Q: An aspartate ringed by hydrogen bonds from a nanobody marks this site on the target, a DUF7736 domain-containing protein from Kitasatospora.

The target sequence is MTTRVFPLADILSVTTEKLLSRRRMDGVADLLNWMTGDRLEIWQMLRASDECEAALVQQHPFLAGLKPPQAPDRAELYAWLVEAERVHGEQLEVAALTNWVSQDPAVELLDRIHLAKLAVQECP

The starting nanobody is QVQLVESGGGLVQAEGSLRLSCLVSGDTLSFYPAGWYRQAPGKQREFVARISYSGRTKYADSVRGRFTISKDNSKKTLYLQMGSLQPEDTAVYYCRLGRWLAYWGQGTQVTVSS

Folding the sequences together gives this model.
């Protein structure tokens, strides 16, 4: 199984709701593109992040228990990240997904718009 | 501009139930993960529950088994069903839409009396 090493901060940006990557969204995009084998547009990253989050927790179960402070100031969040890196390492090996379904970005965007319009227009 | 409006809060006795609603403007509930946070007096806002784009749910340990998050895209509404309520669940509950960048509602008060 082929793996690539990624910063824990990039990985935690996918497994939490906090943008922790020191490369910000570039780090998140790098991780998601590698795990999917794709060149994702921003709107595709939401689907990718859902699937990659589950896979990352499966590959590294300790991630399930790594929950940052909910409303930290920047210093609190940074201290939490540094402690997580001390305990678990600054980098982890990451395996790609085996079941990612690539979609044309324009098709995926139109499908999301179409589903949103159906939800507005139809009464159940 | 995205607007989130919470409702359904109120006063309830311990062991009681409430259902919170969050009405989401436009088509945005279908596009983003959504969730609930809460803030008790003198405490920081804390995570309660989240539903992902694909429908996968996550819960804080303190509410697992008692609370259920769901959504109805046709009604543009996110829900939080709260059961077995305890006084420590007393808080302002906030609706949140998004993952890394997020929109917040104004909050609805839940008060659980003993």
């Amino acid at each position: 199984m082929t793996t690539r090493v990624f910063p824990l901060a990039d990985i935690l940006s996918v497994t939490t709701e906090k943008l922790l990557s020191r490369r910000r969204m570039d780090g998140v995009a790098d991780l998601l593109n590698w795990m999917t084998g794709d060149r994702l547009e921003i709107w595709q990253m939401l689907r990718a992040s859902d699937e990659c989050e589950a896979a990352l927790v499966q590959q590294h179960p300790f991630l399930a228990g790594l929950k940052p402070p909910q409303a930290p100031d920047r210093a609190e969040l940074y201290a939490w990240l540094v402690e997580a890196e001390r305990v678990h390492g600054e980098q982890l090996e990451v395996a790609a997904l085996t079941n990612w379904v690539s979609q044309d970005p324009a098709v995926e965007l139109l499908d999301r718009i179409h589903l949103a319009k159906l939800a507005v227009q139809e009464c159940p | 501009q995205v607007q989130l409006v919470e409702s359904g809060g109120g006063l309830v006795q311990a062991e009681g139930s409430l259902r919170l609603s969050c009405l989401v403007s436009g088509d945005t509930l279908s596009f983003y993960p959504a969730g609930w946070y809460r803030q008790a007096p003198g405490k920081q806002r804390e995570f309660v529950a989240r539903i992902s784009y694909s429908g996968r749910t996550k819960y804080a340990d303190s509410v697992r088994g008692r609370f259920t998050i769901s959504k109805d895209n046709s009604k543009k509404t996110l829900y939080l069903q709260m059961g077995s309520l305890q006084p420590e669940d007393t808080a302002v509950y906030y609706c949140r839409l998004g993952r890394w960048l997020a929109y917040w509602g104004q909050g609805t008060q839940v008060t659980v009396s003993s």

How should I read your answers?

A: Every structure and binding effect here is computed, not measured. Numbering runs sequentially along each chain, and residues are the binder's unless marked as the target's. The baseline is the best design so far.

Q: Before I order p.Asp27Phe, p.Phe31Tyr, p.Tyr59Glu and p.Arg99Tyr together, do they hurt binding?

A: In CDR1, Asp27 touches target Ala116 and Phe31 target Arg112, Ile113 and Ala116. Tyr59 is free, while CDR3's Arg99 pairs with target Asp50 and Glu53. Predicted binding suffers. No reliable pose emerges, and losing a positive charge beside those acids may contribute.

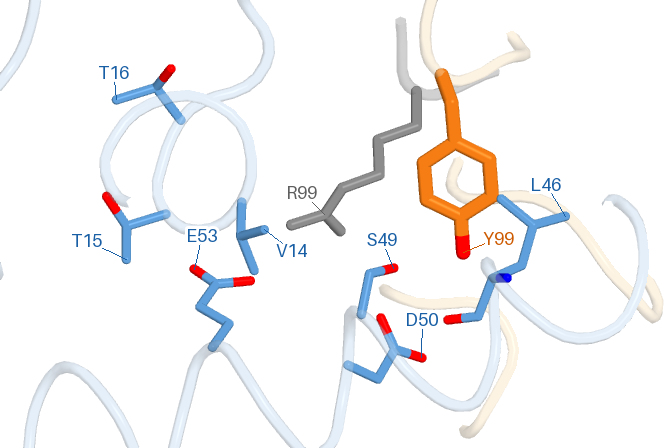
Here p.Arg99Tyr is overlaid on the earlier pose near target Asp50 and Glu53, with the old side chain gray, the new orange and target residues blue. In every panel, a dashed line is a polar contact in that particular model; the text goes by what most predictions agree on, which may be fewer bonds.

Q: Does p.Ser52Ala with p.Tyr59Ser outperform the baseline?

A: Ser52, in CDR2, hydrogen-bonds to target Asp50; Tyr59 has no steady partner. The design is predicted to underperform. Its placement is uncertain, possibly because alanine offers that acid nothing polar.

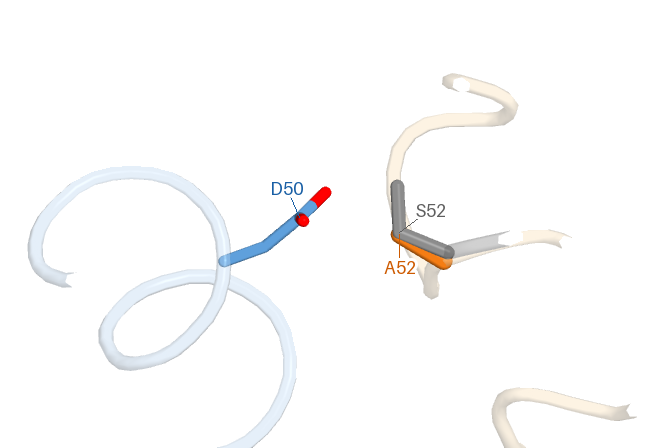
The p.Ser52Ala substitution beside target Asp50.

Q: Do p.Phe31Met, p.Tyr53Asp, p.Lys58Pro and p.Arg99Gln damage the interface?

A: Phe31 and Tyr53 contact target Arg112, Tyr53 and Arg99 target Asp50, and Lys58 target Glu53. Binding likely suffers. No dependable pose results; the binder becomes more negative, which may suit those acids poorly.

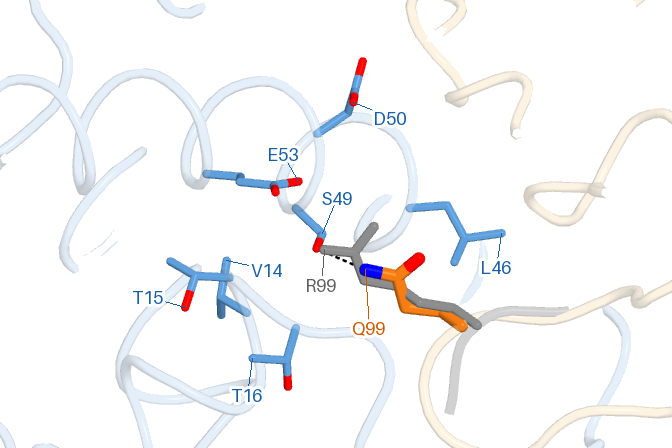
The p.Arg99Gln substitution near target Val14, Asp50 and Glu53.

Q: Could p.Ser30Ala with p.Arg56Asn boost binding?

A: Ser30's backbone bonds to target Arg112, and Arg56 to the backbone of target Asp50. Yes, the predicted gain is large, and this becomes the baseline. Ala30 keeps its bond and rests against target Ala116, Asn56 sits free, and Tyr53 gains a backbone bond to target Arg112. A snugger nonpolar fit may help, though neither substitution is isolated.

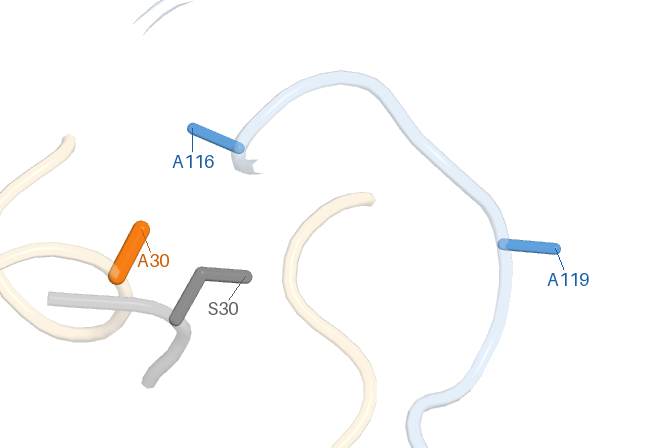
The p.Ser30Ala substitution near target Ala116 and Ala119.

Q: Before I order p.Tyr53Arg with p.Trp100Phe, does binding suffer?

A: Tyr53 lies against target Leu46, Arg47 and Arg112. Trp100 nestles among target Leu19, Met25 and Val28, bonding to the backbone of target Ser13. Yes, severely, in the prediction. No credible pose remains. Phenylalanine lacks tryptophan's ring NH, and arginine would face two like charges.

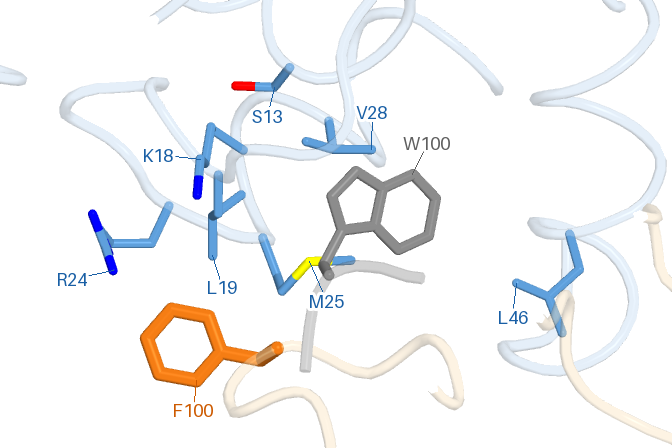
The p.Trp100Phe substitution overlaid on the earlier pose, near target Ser13, Leu19, Met25 and Val28.

Q: Is p.Arg50Lys with p.Tyr53Val better than the baseline?

A: Arg50 only grazes target Glu53 here, while Tyr53 links target Asp50 and Arg112. It is predicted to do far worse. Lys50 pairs with target Glu17, but Val53 keeps only target Leu46 and Asp50, apparently too short to reach the arginines.

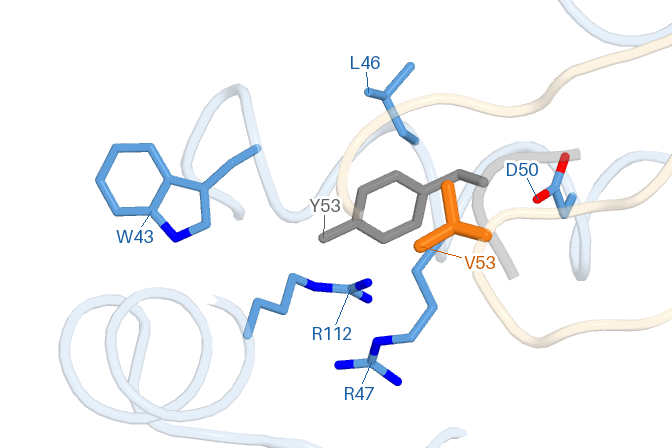
The p.Tyr53Val substitution among target Leu46, Arg47, Asp50 and Arg112.

Q: Can you tell me whether p.Tyr53Arg with p.Lys58Arg damages the interface?

A: Tyr53 touches target Arg47 and Arg112, and Lys58 now lies near target Lys67. Binding likely suffers badly. The pose is unresolved; charge repulsion around position 53 is a plausible cause.

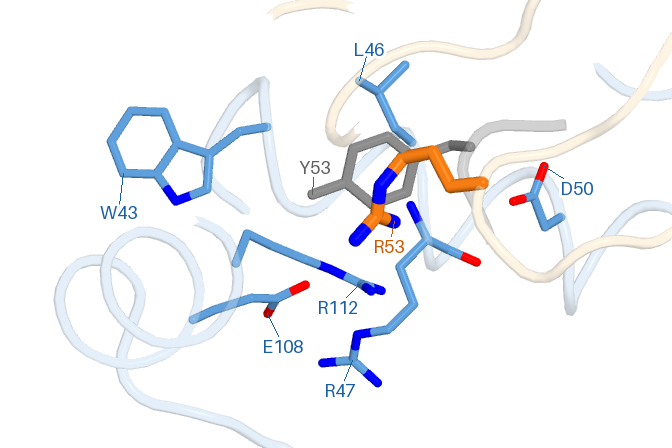
The p.Tyr53Arg substitution near target Arg47 and Arg112.

Q: Could p.Arg96Tyr with p.Arg99Ile raise affinity?

A: Arg96 forms a salt bridge with target Glu17, and Arg99 bonds to the backbone of target Val14 and Thr16. No, predicted affinity drops sharply. No convincing pose appears, perhaps because CDR3 loses two positive hydrogen-bond donors.

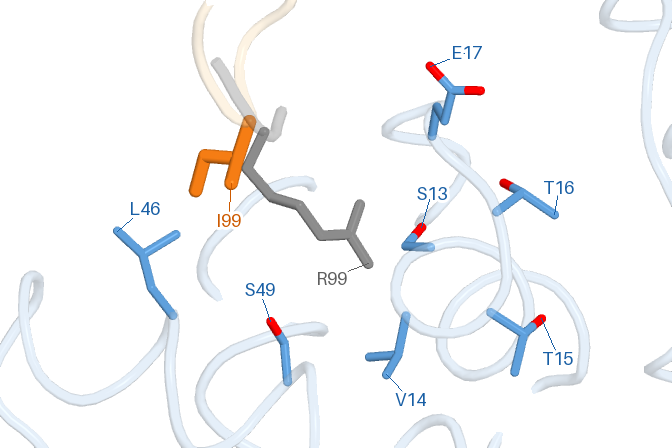
The p.Arg99Ile substitution overlaid on the earlier pose, near target Val14, Thr16 and Leu46.

Q: Before I order p.Gly55Asp with p.Arg99Lys, do they hurt?

A: Gly55 has no steady contact; Arg99 touches target Val14, Thr16 and Leu46. No, they are predicted to help, and both enter the baseline. Asp55 stays free, Lys99 bonds to target Val14 and Ser49, and Trp100 gains target Met45 and Leu46. Slimmer lysine may let the tryptophan settle, though Asp55 could contribute.

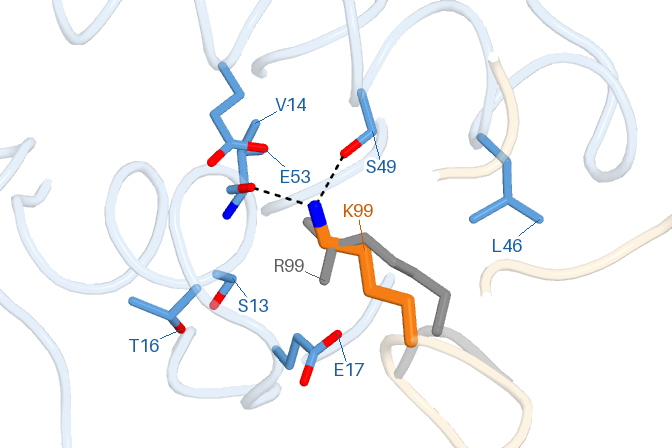
The p.Arg99Lys substitution near target Val14, Leu46 and Ser49.

Q: Does p.Ser52Tyr with p.Tyr53Arg beat the baseline?

A: Both old residues bond to target Asp50, and Tyr53 also to target Arg112. It falls far short in the prediction. With no trustworthy pose, crowding at 52 and repulsion at 53 are only guesses.

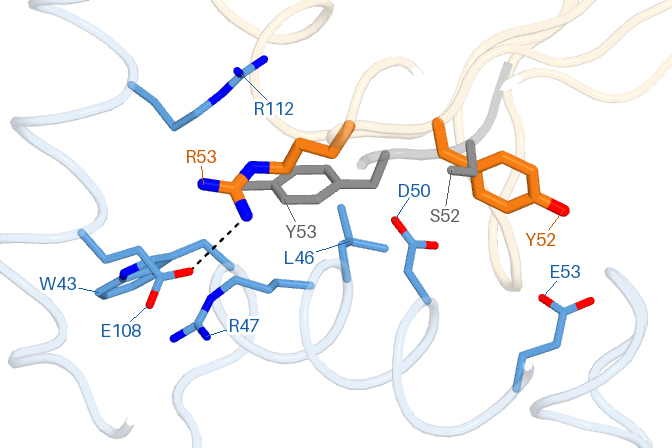
The p.Ser52Tyr and p.Tyr53Arg substitutions near target Arg47, Asp50 and Arg112.

Q: Do p.Phe31Met, p.Ser52Thr, p.Lys99Tyr and p.Trp100Phe harm the interface?

A: Phe31 touches target Arg112 and Ile113, Ser52 target Asp50, Lys99 target Val14 and Ser49, and Trp100 the hydrophobic pocket around target Met25. Binding likely suffers greatly. No clear pose forms; an underfilled pocket is one possible cause among several.

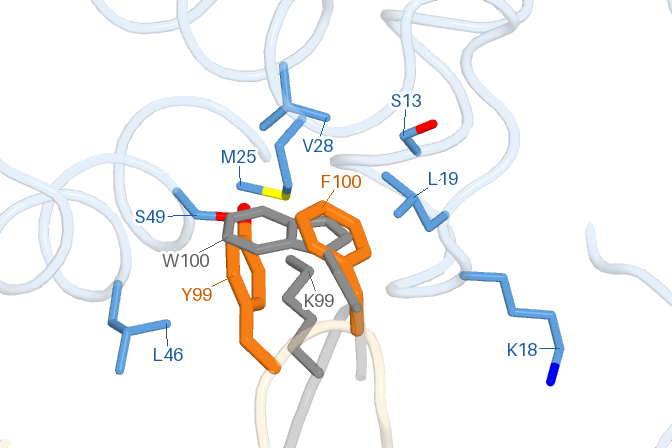
The p.Lys99Tyr and p.Trp100Phe substitutions near target Leu19, Met25, Leu46 and Ser49.

Q: Could p.Phe31Tyr with p.Tyr53Asp strengthen binding?

A: Both old rings lie against target Arg112. No, predicted binding is much weaker. Tyr31 bonds to the backbone of target Arg112 and Ile113, and Asp53 pairs with that arginine but loses target Leu46, Arg47 and Asp50. A salt bridge seems a poor trade for the ring's broad contact.

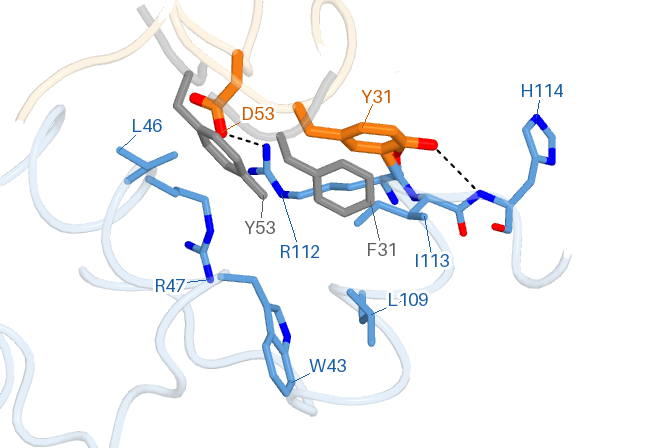
The p.Phe31Tyr and p.Tyr53Asp substitutions near target Leu46, Arg112 and Ile113.

Q: Before I order p.Tyr53Phe with p.Gly98Tyr, is there a cost to binding?

A: Tyr53's side chain hydrogen-bonds to target Arg112; Gly98 has no steady partner. Yes, a large predicted one. The pose is uncertain, and either the missing hydroxyl or new bulk in CDR3 could be responsible.

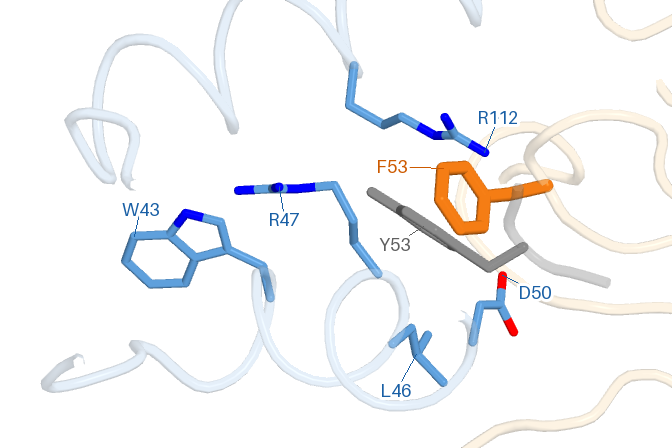
The p.Tyr53Phe substitution overlaid on the earlier pose, near target Arg47, Asp50 and Arg112.

Q: Do p.Arg50Tyr, p.Ser52Asn, p.Asp55Gly and p.Thr57Ile together outperform the baseline?

A: Arg50 pairs with target Glu17 and Glu53 in this baseline, Ser52 bonds to target Asp50, and the others are free. They do in the prediction, and all carry forward. Tyr50 and Gly55 merely brush the target, Asn52 rests on target Asp50, Ile57 meets target Cys123, and framework Asn73 gains target Leu115 and Ala116. Wider contact near the target's C-terminus may outweigh the lost salt bridges and hydrogen bond.

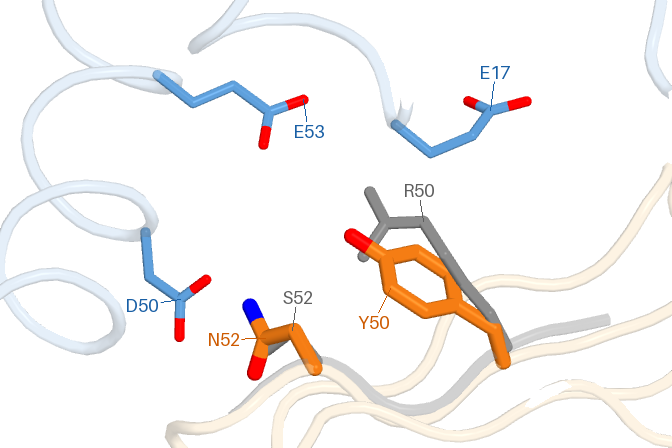
The p.Arg50Tyr and p.Ser52Asn substitutions near target Glu17, Asp50 and Glu53.

Q: Would p.Ala30Asp, p.Ile51Asn, p.Asn52Lys and p.Lys99Tyr damage the interface?

A: Ala30 touches target Arg112 and Ala116, Ile51 is free, Asn52 meets target Asp50, and Lys99 bonds to target Val14 and Ser49. Binding likely suffers heavily. Asp30 keeps its contacts, Lys52 pairs with target Glu17, Asp50 and Glu53, and Tyr99 bonds to target Asp50. But the binder shifts, and contacts lost by Phe31 and Tyr32 may cancel those gains.

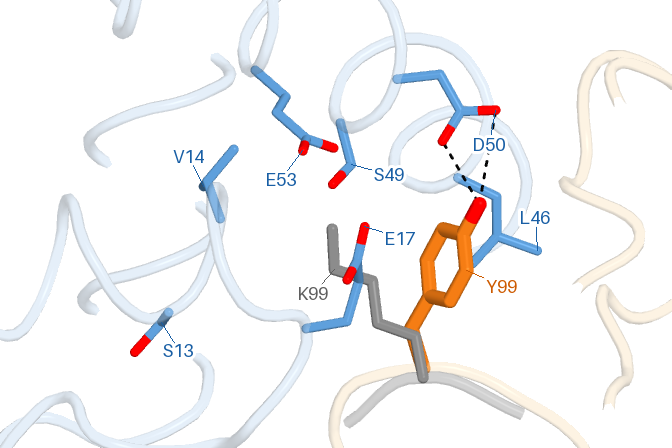
The p.Lys99Tyr substitution near target Glu17, Leu46, Ser49 and Asp50.

Q: Could p.Tyr32Val, p.Ile51Thr, p.Tyr59Met and p.Trp100Arg boost binding?

A: Tyr32 touches target Leu46, Ile51 is free, Tyr59 grazes target Pro124, and Trp100 fills the pocket. No, they likely reduce it greatly. The binder docks differently, with Val32 on target Asp50 and Glu51 and Arg100 pairing with target Glu17, Asp50 and Glu53. Charge pairs apparently cannot replace the hydrophobic anchor.

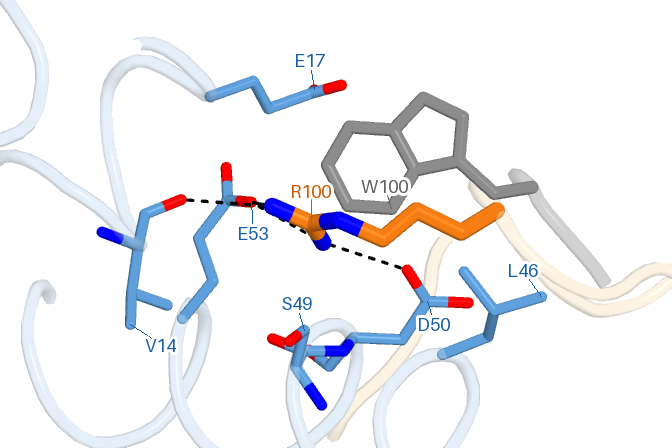
The p.Trp100Arg substitution near target Glu17, Asp50 and Glu53, with the old binder overlaid on the new pose.

Q: Before I order p.Tyr32Pro with p.Asn52Leu, do they hurt?

A: Tyr32 rests on target Leu46 and Asn52 on target Asp50. Yes, predicted binding falls steeply. No firm pose emerges; proline may distort CDR1, and leucine is a poor neighbor for an acid.

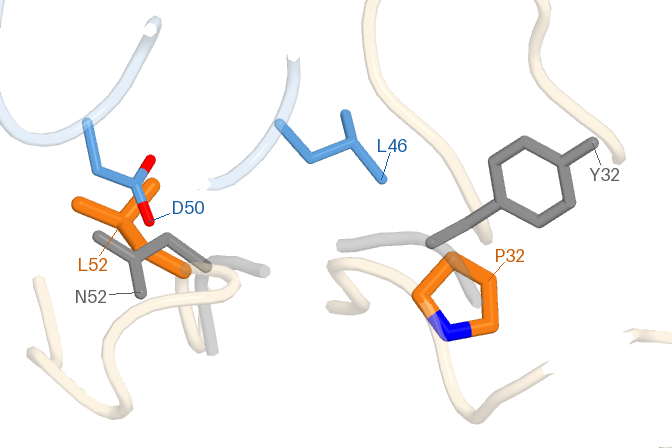
The p.Tyr32Pro and p.Asn52Leu substitutions near target Leu46 and Asp50.

Q: Is p.Asn52Asp with p.Ser54Asn an advance on the baseline?

A: Both old residues touch target Asp50, Ser54 bonding through backbone and side chain. It is predicted to be far worse. Asp52 puts negative charge beside that acid and Asn54 loses the side-chain bond, either of which could explain it.

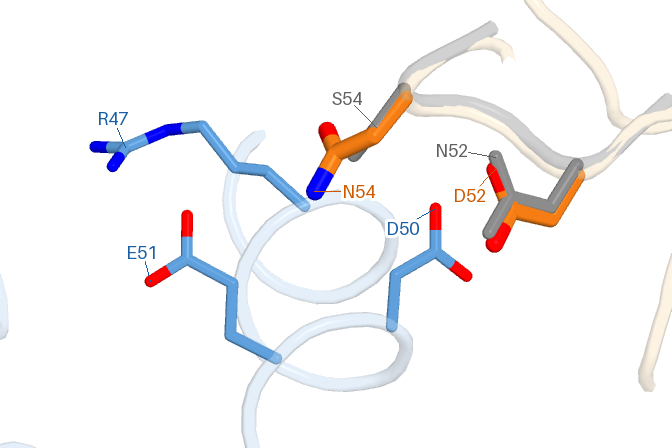
The p.Asn52Asp and p.Ser54Asn substitutions near target Arg47, Asp50 and Glu51.

Q: Which design is best overall?

A: The one carrying p.Ser30Ala, p.Arg50Tyr, p.Ser52Asn, p.Arg56Asn, p.Thr57Ile and p.Arg99Lys. It is predicted to bind far better than the start, with a confidently modelled interface.

Its sequence is QVQLVESGGGLVQAEGSLRLSCLVSGDTLAFYPAGWYRQAPGKQREFVAYINYSGNIKYADSVRGRFTISKDNSKKTLYLQMGSLQPEDTAVYYCRLGKWLAYWGQGTQVTVSS

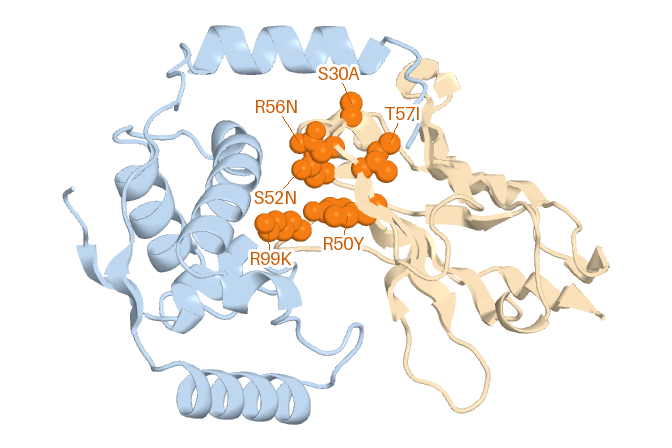
The final complex, with the target pale blue, the binder pale orange and side chains that differ from the start as orange spheres.

Q: What does this target want from a binder?

A: Substitutions always come in groups here, so individual roles are inferences. The predictions favor two aromatic anchors: Trp100 in the pocket of target Leu19, Met25, Val28 and Met45, and Tyr53 across target Leu46, Arg47 and Arg112. Around target Asp50 they favor small, neutral polar residues, Ser or Asn at 52 and Ser at 54. Position 99 suits a long, positive hydrogen-bond donor, with lysine in the best design. Ala30, Phe31, Tyr32 and Ile57 supply nonpolar contact around the edges.

They disfavor replacing either anchor, putting charge or bulk at 52, removing the charge at 99, and trading close packing for extra salt bridges.